# Designing a minibinder for a nucleotidyltransferase domain

The target is a polymerase beta nucleotidyltransferase domain-containing protein from Chloroflexota.

Target sequence: MSHHISPEQLARYRETHRKRREARARALAARREQAWAEARKAARLLKEEFGAQRVVLFGSLVREGGRFFDERSDIDLAVWGMGWRDLLRAWSRLNASPFTFAFDVMLIEDARPSLRERIEHEGVNL

Starting binder: MRKRYFKLLQKFIERLREELEKNKSKNPAKYKALKELDEELKKAAKEFQNTKDHKKFRKAVVSLLERIVKVLDEIEKQ

Co-folded model of the target and the binder:
Amino acid sequence: MSHHISPEQLARYRETHRKRREARARALAARREQAWAEARKAARLLKEEFGAQRVVLFGSLVREGGRFFDERSDIDLAVWGMGWRDLLRAWSRLNASPFTFAFDVMLIEDARPSLRERIEHEGVNL
Amino acid sequence: MRKRYFKLLQKFIERLREELEKNKSKNPAKYKALKELDEELKKAAKEFQNTKDHKKFRKAVVSLLERIVKVLDEIEKQ
Repeated sequence: MSHHISPEQLARYRETHRKRREARARALAARREQAWAEARKAARLLKEEFGAQRVVLFGSLVREGGRFFDERSDIDLAVWGMGWRDLLRAWSRLNASPFTFAFDVMLIEDARPSLRERIEHEGVNL
Repeated sequence: MRKRYFKLLQKFIERLREELEKNKSKNPAKYKALKELDEELKKAAKEFQNTKDHKKFRKAVVSLLERIVKVLDEIEKQ
């Protein structure tokens, strides 16, 4: 009989759970803002130093307002006008300071048709 | 994500090997370096499958990437 949950105990439990969800949502929103900032910086680097003609952000950061972008998500970029040698060197730069996110950078000619269509349809030019 | 990094690094190694062959340059040390990098990549991928340690795998991928870039630089100096 001593272990019945009171209405007050249940209310405290629900309030704690709500606060945790709200804190997580704020943290993920802040992380998305940082990811956009790093994506723009990466695009500038790719265009200015590695000859990229076009850089498109796509994937979970863009889809449905970034709803599915979480702590383990990559920043997905597609690039035009770069060769594989430039990509290899750029990738090394994007995995070093000051960048803090994992980047998944793809030459557009390496994208399968279905992925290329998704990039063109959903992507954001940077 | 982790599978894409593995495939990308493998593709870079293959392209560097093809570059050595196209130039007709006799670079046994570079071929050996590329072979060692490929084996280390496979080892890192296998360890990730066994442990699911994302941080360790990412560190290995970054280290391998830096070493692959050095091989490219050396090829281009010739």

Every structure and binding outcome here is a computed prediction, and nothing was measured.

## Design 1

Problem: How does the starting binder fare with Arg15 to Thr, Val62 to Thr and Leu72 to Met?

Solution: It comes out far behind in the prediction, so the start remains the working design. Thr15 and Met72 keep their predecessors' partners, but Thr62 only grazes target Asn95, which valine rested against. Binder Lys11 also loses its salt bridge to target Asp110.

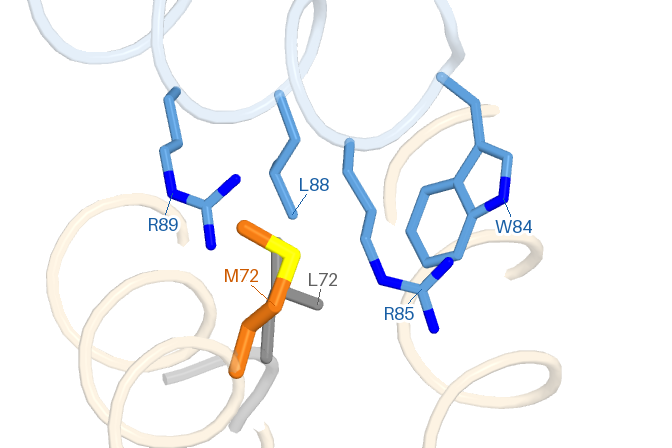
Leu72 to Met near target Arg85, Leu88 and Arg89, with the old side chain gray, the new one orange and the target blue. These views use one predicted model apiece and draw its polar contacts as dashes; the text counts only contacts that most of the models share.

## Design 2

Problem: What follows from Leu8 to Tyr and Arg15 to Met, both in helix 1?

Solution: The pair comes out ahead in the prediction and becomes the working design. Leu8 touched only target Trp91. In a shifted pose, Tyr8 lies against target Trp84, Leu87 and Leu88 and hydrogen-bonds to Asp110 and the Leu107 backbone. Met15 adds target Arg85 to its Trp84 contact. Tyrosine's ring and hydroxyl plausibly suit this greasy patch with a polar edge, though either mutation could contribute.

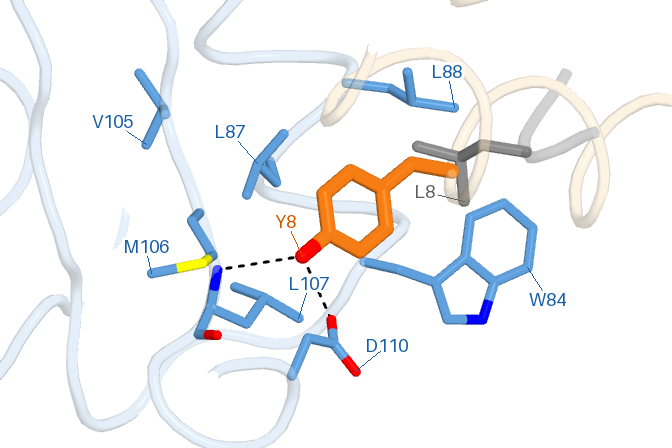
Leu8 to Tyr, with the old binder overlaid on the new pose, near target Trp84, Leu87, Leu107 and Asp110.

## Design 3

Problem: What about adding Tyr5 to Leu, Met15 to Phe and Glu76 to Asp?

Solution: The prediction puts this design ahead, and all three mutations carry forward. Leu5 keeps target Trp91, while Phe15 offers a flat ring to target Trp84 and Arg85. In helix 3, binder Asp76 pairs with both target Arg85 and Arg89, where glutamate bridged only Arg89. Binder Met1 also gains contacts with target Asp74, Ala102 and Asp104. No single mutation can claim the gain.

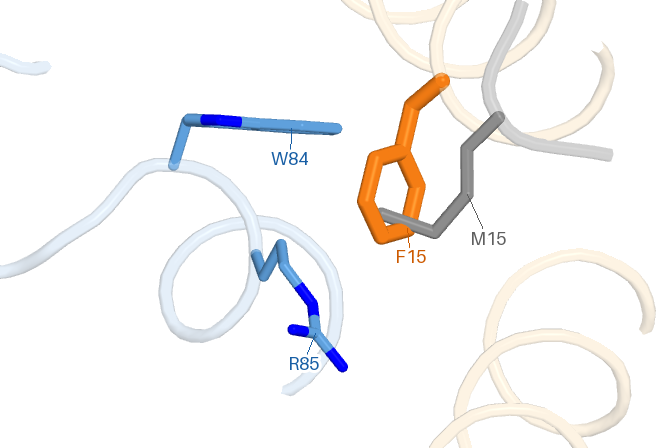
Met15 to Phe beside target Trp84 and Arg85.

## Design 4

Problem: Where do Arg4 to Ala and Phe15 to Arg leave the binder?

Solution: They leave it far behind in the prediction. Arg4 bridged to target Asp104 and leaned on Met106, but alanine makes no lasting contact. Arg15 trades target Arg85 for a salt bridge to Asp110, and the pose moves. The new charge pair apparently cannot cover the losses.

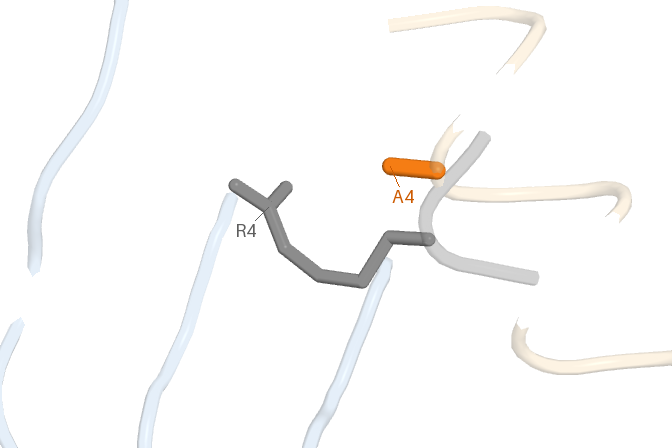
Arg4 to Ala, with the old binder overlaid on the new pose and no target residue near enough to draw.

## Design 5

Problem: How do Met1 to Ser, Phe15 to Asn and Val69 to Ile compare?

Solution: This design comes out behind. Ser1 retains a backbone hydrogen bond to target Asp104 but loses methionine's packing there and on Asp74 and Ala102. Asn15 gives up target Arg85, and Ile69 moves from target Arg89 to Leu88 and Ser92. The two small polar replacements probably bury less surface.

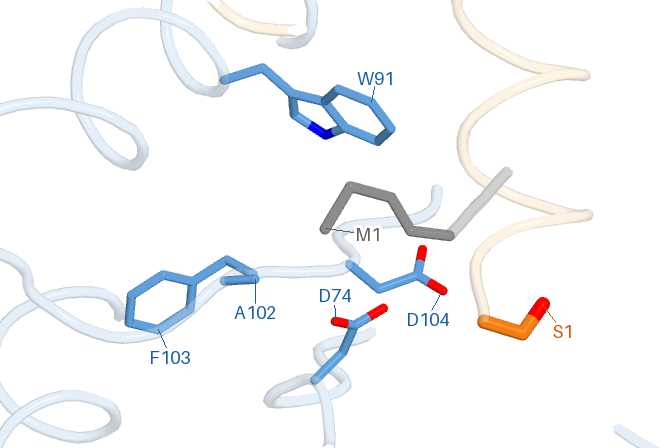
Met1 to Ser near target Asp74, Ala102 and Asp104.

## Design 6

Problem: What happens with Glu19 to Phe and Leu72 to Met?

Solution: The prediction places the pair behind the working design. Neither residue at position 19 holds the target, so the new ring gains no partner. Met72 still lies against target Arg85 and Arg89 but lacks the backbone hydrogen bond to Arg89, which may be part of the cost.

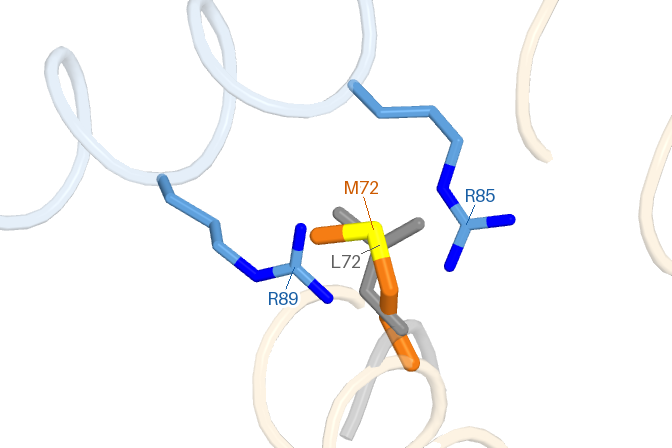
Leu72 to Met beside target Arg85 and Arg89.

## Design 7

Problem: What is the effect of Leu5 to Gln, Leu65 to Ala and Val69 to His?

Solution: The binder falls far behind in the prediction. Gln5 adds a hydrogen bond to the target's Phe103 backbone, and His69 adds bonds to its Arg89 and Ser92. But Leu65 covered target Trp91, Ser92 and Asn95, and alanine just brushes the first two. Polar bonds may be poor payment for that packing.

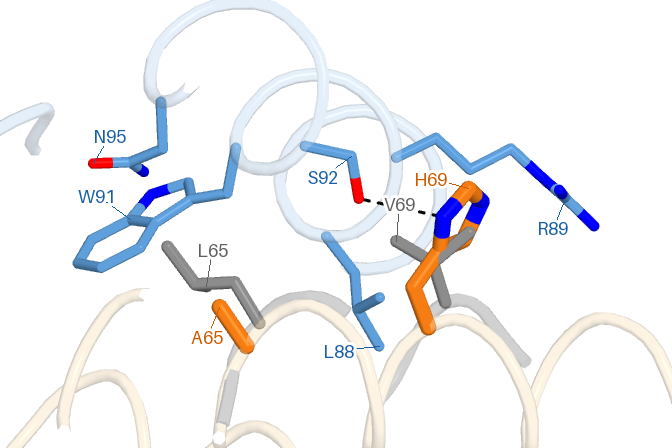
Val69 to His and Leu65 to Ala near target Arg89, Trp91, Ser92 and Asn95.

## Design 8

Problem: How does helix 3 take Leu65 to Trp and Asp73 to Glu?

Solution: This version comes out far behind. Trp65 reaches target Leu88 but leaves Asn95, and Glu73 loses the salt bridge to target Arg89 despite keeping its charge. The bulky ring may fit poorly where leucine sat.

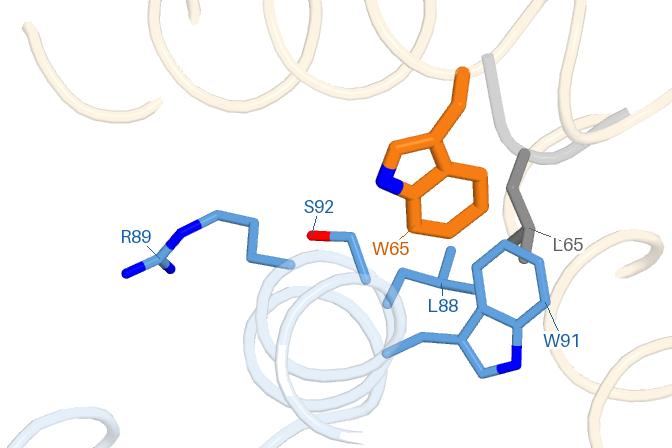
Leu65 to Trp, with the old binder overlaid on the new pose, near target Leu88, Trp91 and Ser92.

## Design 9

Problem: What do Arg4 to Phe, Lys11 to Arg and Ile75 to Phe bring?

Solution: Together they land far behind in the prediction. Phe4 stays against target Asp104 and Met106 but cannot form a salt bridge. Arg11 gains one with target Asp110, while Phe75 loses isoleucine's faint touch on target Arg85. These exchanges do not clearly explain so large a drop.

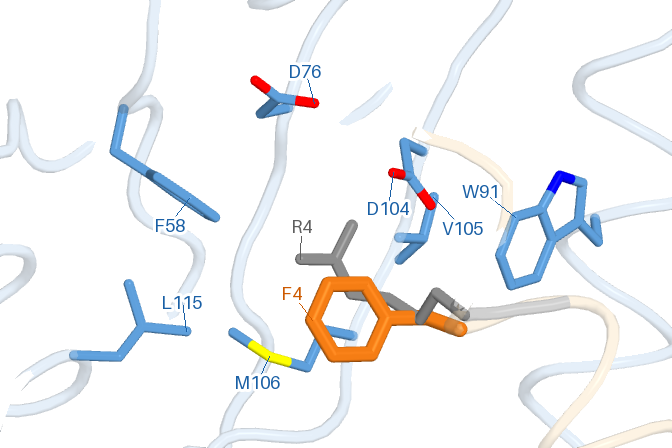
Arg4 to Phe near target Asp104 and Met106.

## Design 10

Problem: What if helix 1 takes Phe12 to Gln and Phe15 to Asn?

Solution: The predicted result is far behind. Both amides still touch target Trp84, but position 12 loses target Leu88 and position 15 loses target Arg85. Aromatic rings likely cover this largely nonpolar surface better.

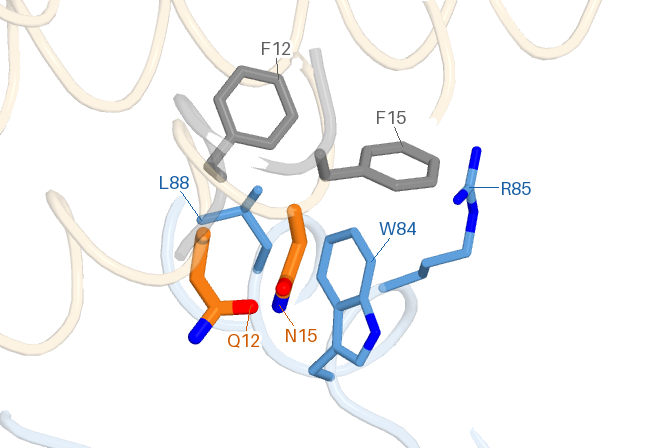
Phe12 to Gln and Phe15 to Asn beside target Trp84, Arg85 and Leu88.

## Design 11

Problem: How do Lys11 to Leu and Asp73 to Tyr fare?

Solution: They come out far behind the working design. Lysine's long chain lay against target Trp84, which the shorter leucine hardly reaches. Tyr73 gives up the salt bridge to target Arg89 and finds no replacement.

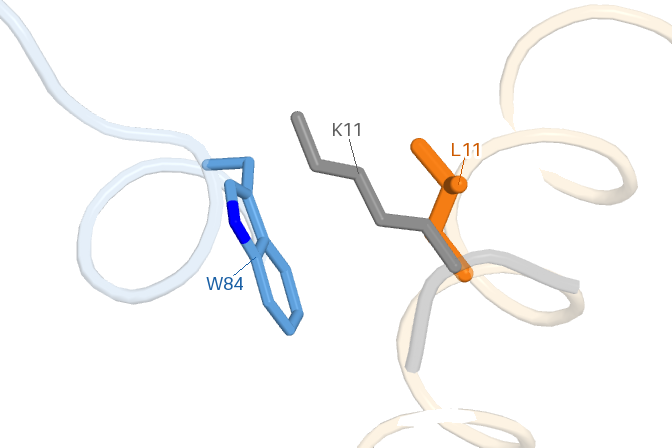
Lys11 to Leu beside target Trp84.

## Design 12

Problem: What comes of Leu65 to Tyr and Leu72 to Tyr?

Solution: The prediction puts them far behind. The pose changes, and Tyr65 leaves target Trp91, Ser92 and Asn95 for Arg85, Leu88 and Arg89. Tyr72 loses steady contact altogether. The larger rings seem to push helix 3 out of register.

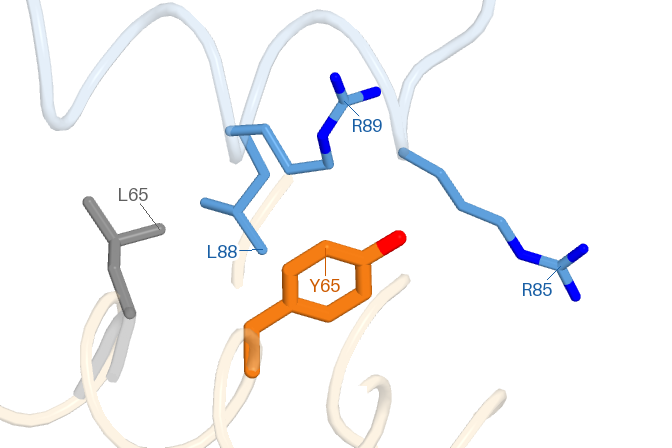
Leu65 to Tyr, with the old binder overlaid on the new pose, near target Arg85, Leu88 and Arg89.

## Design 13

Problem: Where do Tyr8 to Val and His54 to Gln place the binder?

Solution: It comes out far behind in the prediction. Val8 touches target Leu87 and Leu88 but, lacking a hydroxyl, loses the hydrogen bonds to Leu107 and Asp110. Gln54 drops histidine's contact with target Arg72. This fits an anchoring role for Tyr8 without isolating it.

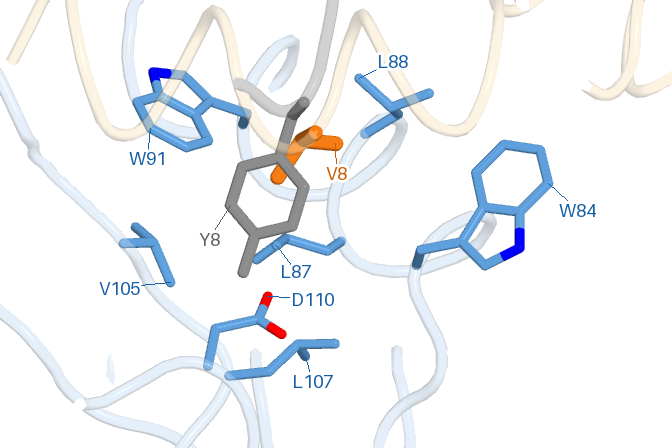
Tyr8 to Val near target Leu87, Leu88, Leu107 and Asp110.

## Design 14

Problem: What about Arg4 to Trp, Lys11 to Leu and Asp76 to Ile?

Solution: This trio finishes far behind. Trp4 exchanges target Asp104 for Asp110 while keeping Met106, and Leu11 stays on target Trp84. Ile76 forfeits the salt bridges to target Arg85 and Arg89. Greasy side chains probably serve these charged sites poorly.

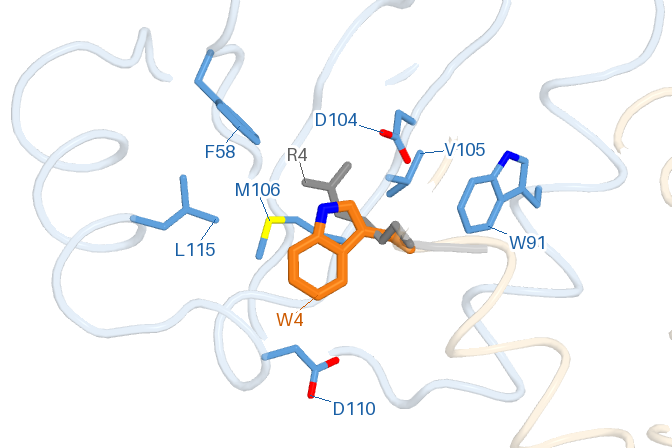
Arg4 to Trp near target Asp104, Met106 and Asp110.

## Design 15

Problem: How does the binder respond to Arg4 to Val and Phe15 to Trp?

Solution: It comes out about level in the prediction, and the working design stays. Val4 sits against target Trp91 and Asp104 without a salt bridge, while Trp15 keeps target Trp84 and Arg85. Either the bridge is dispensable or the larger ring offsets its loss.

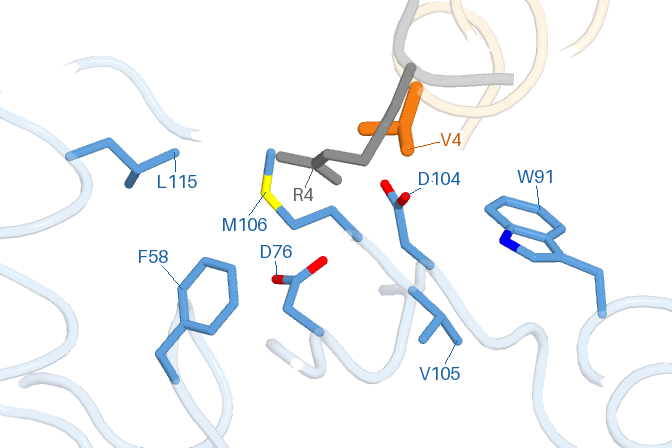
Arg4 to Val near target Trp91 and Asp104.

## Design 16

Problem: What follows from Arg4 to Lys and Leu65 to Ile?

Solution: In the prediction, the pair falls far behind. Lys4 keeps arginine's contacts and adds a salt bridge to the target's Asp76. Ile65 holds target Trp91 and Ser92 but loses Asn95, perhaps because it branches closer to the backbone than leucine does.

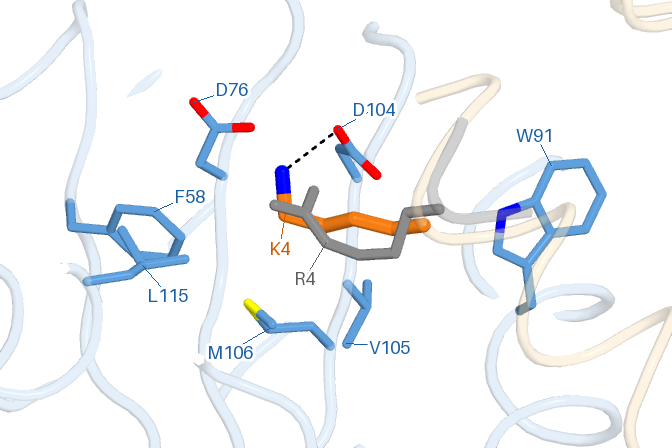
Arg4 to Lys near target Asp76, Asp104 and Met106.

## Design 17

Problem: What if Arg4 to Lys comes with Asp73 to His?

Solution: This design draws about level, leaving the working design in place. Lys4 again bridges target Asp76 and Asp104, while His73 loses the bridge to target Arg89, which thus seems expendable here. Since lysine is tolerated, Ile65 is the likelier cause of the drop in design 16.

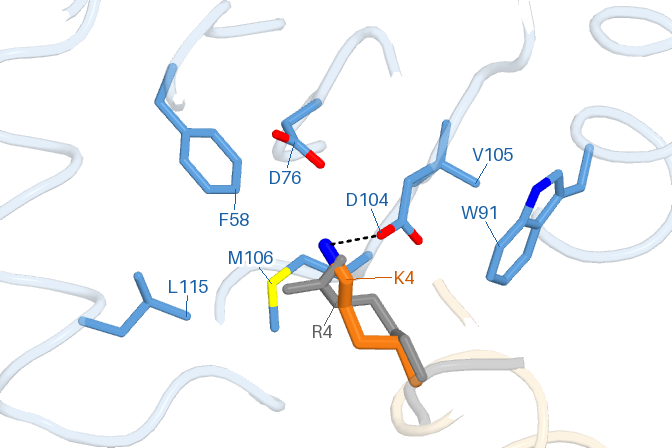
Arg4 to Lys beside target Asp76 and Asp104.

## Design 18

Problem: How do Arg58 to Lys, Leu65 to Trp and Asp73 to Trp fare?

Solution: They come out far behind, with no reliable placement on the target. Arg58 had hydrogen-bonded to the target's Phe101 backbone and touched its Ala102. Crowding by the tryptophans is possible, but the new contacts cannot be read.

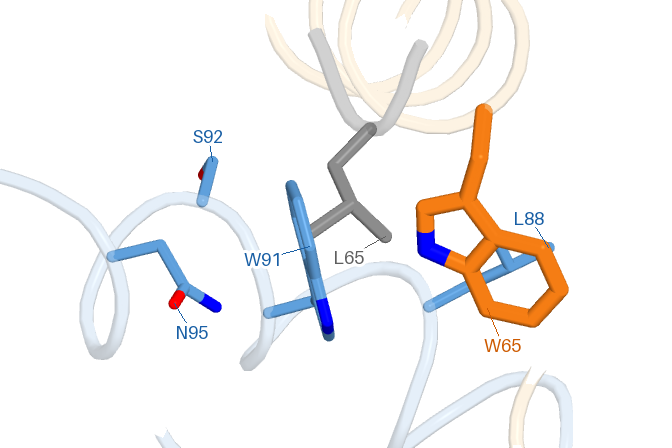
Leu65 to Trp near target Leu88, Trp91, Ser92 and Asn95.

## What the target wants

Design 3 is the best overall, far ahead of the start and with a confidently predicted interface. It carries Tyr5 to Leu, Leu8 to Tyr, Arg15 to Phe and Glu76 to Asp.

Final binder: MRKRLFKYLQKFIEFLREELEKNKSKNPAKYKALKELDEELKKAAKEFQNTKDHKKFRKAVVSLLERIVKVLDEIDKQ

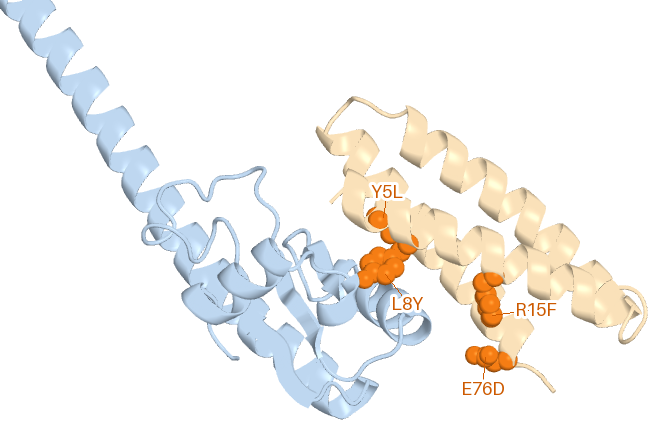
The final complex, with the target pale blue, the binder pale orange and the changed side chains as orange spheres.

On binder helix 1, the predictions favor tyrosine at position 8, bonding to target Leu107 and Asp110, aromatic rings at 12 and 15 over target Trp84, and leucine at 5 against target Trp91. Met1 and Lys11 seem worth keeping. Position 4 suits arginine or lysine near target Asp104, although valine holds level alongside Trp15.

On helix 3, they favor leucine at 65 against target Trp91, Ser92 and Asn95, leucine at 72, and aspartate at 76 facing target Arg85 and Arg89. Every design replacing Leu65 falls far behind, though always with other mutations present. The predictions argue against bulky rings at 4, 65 and 72, small polar residues at 12 and 15, and trading close packing for extra polar bonds.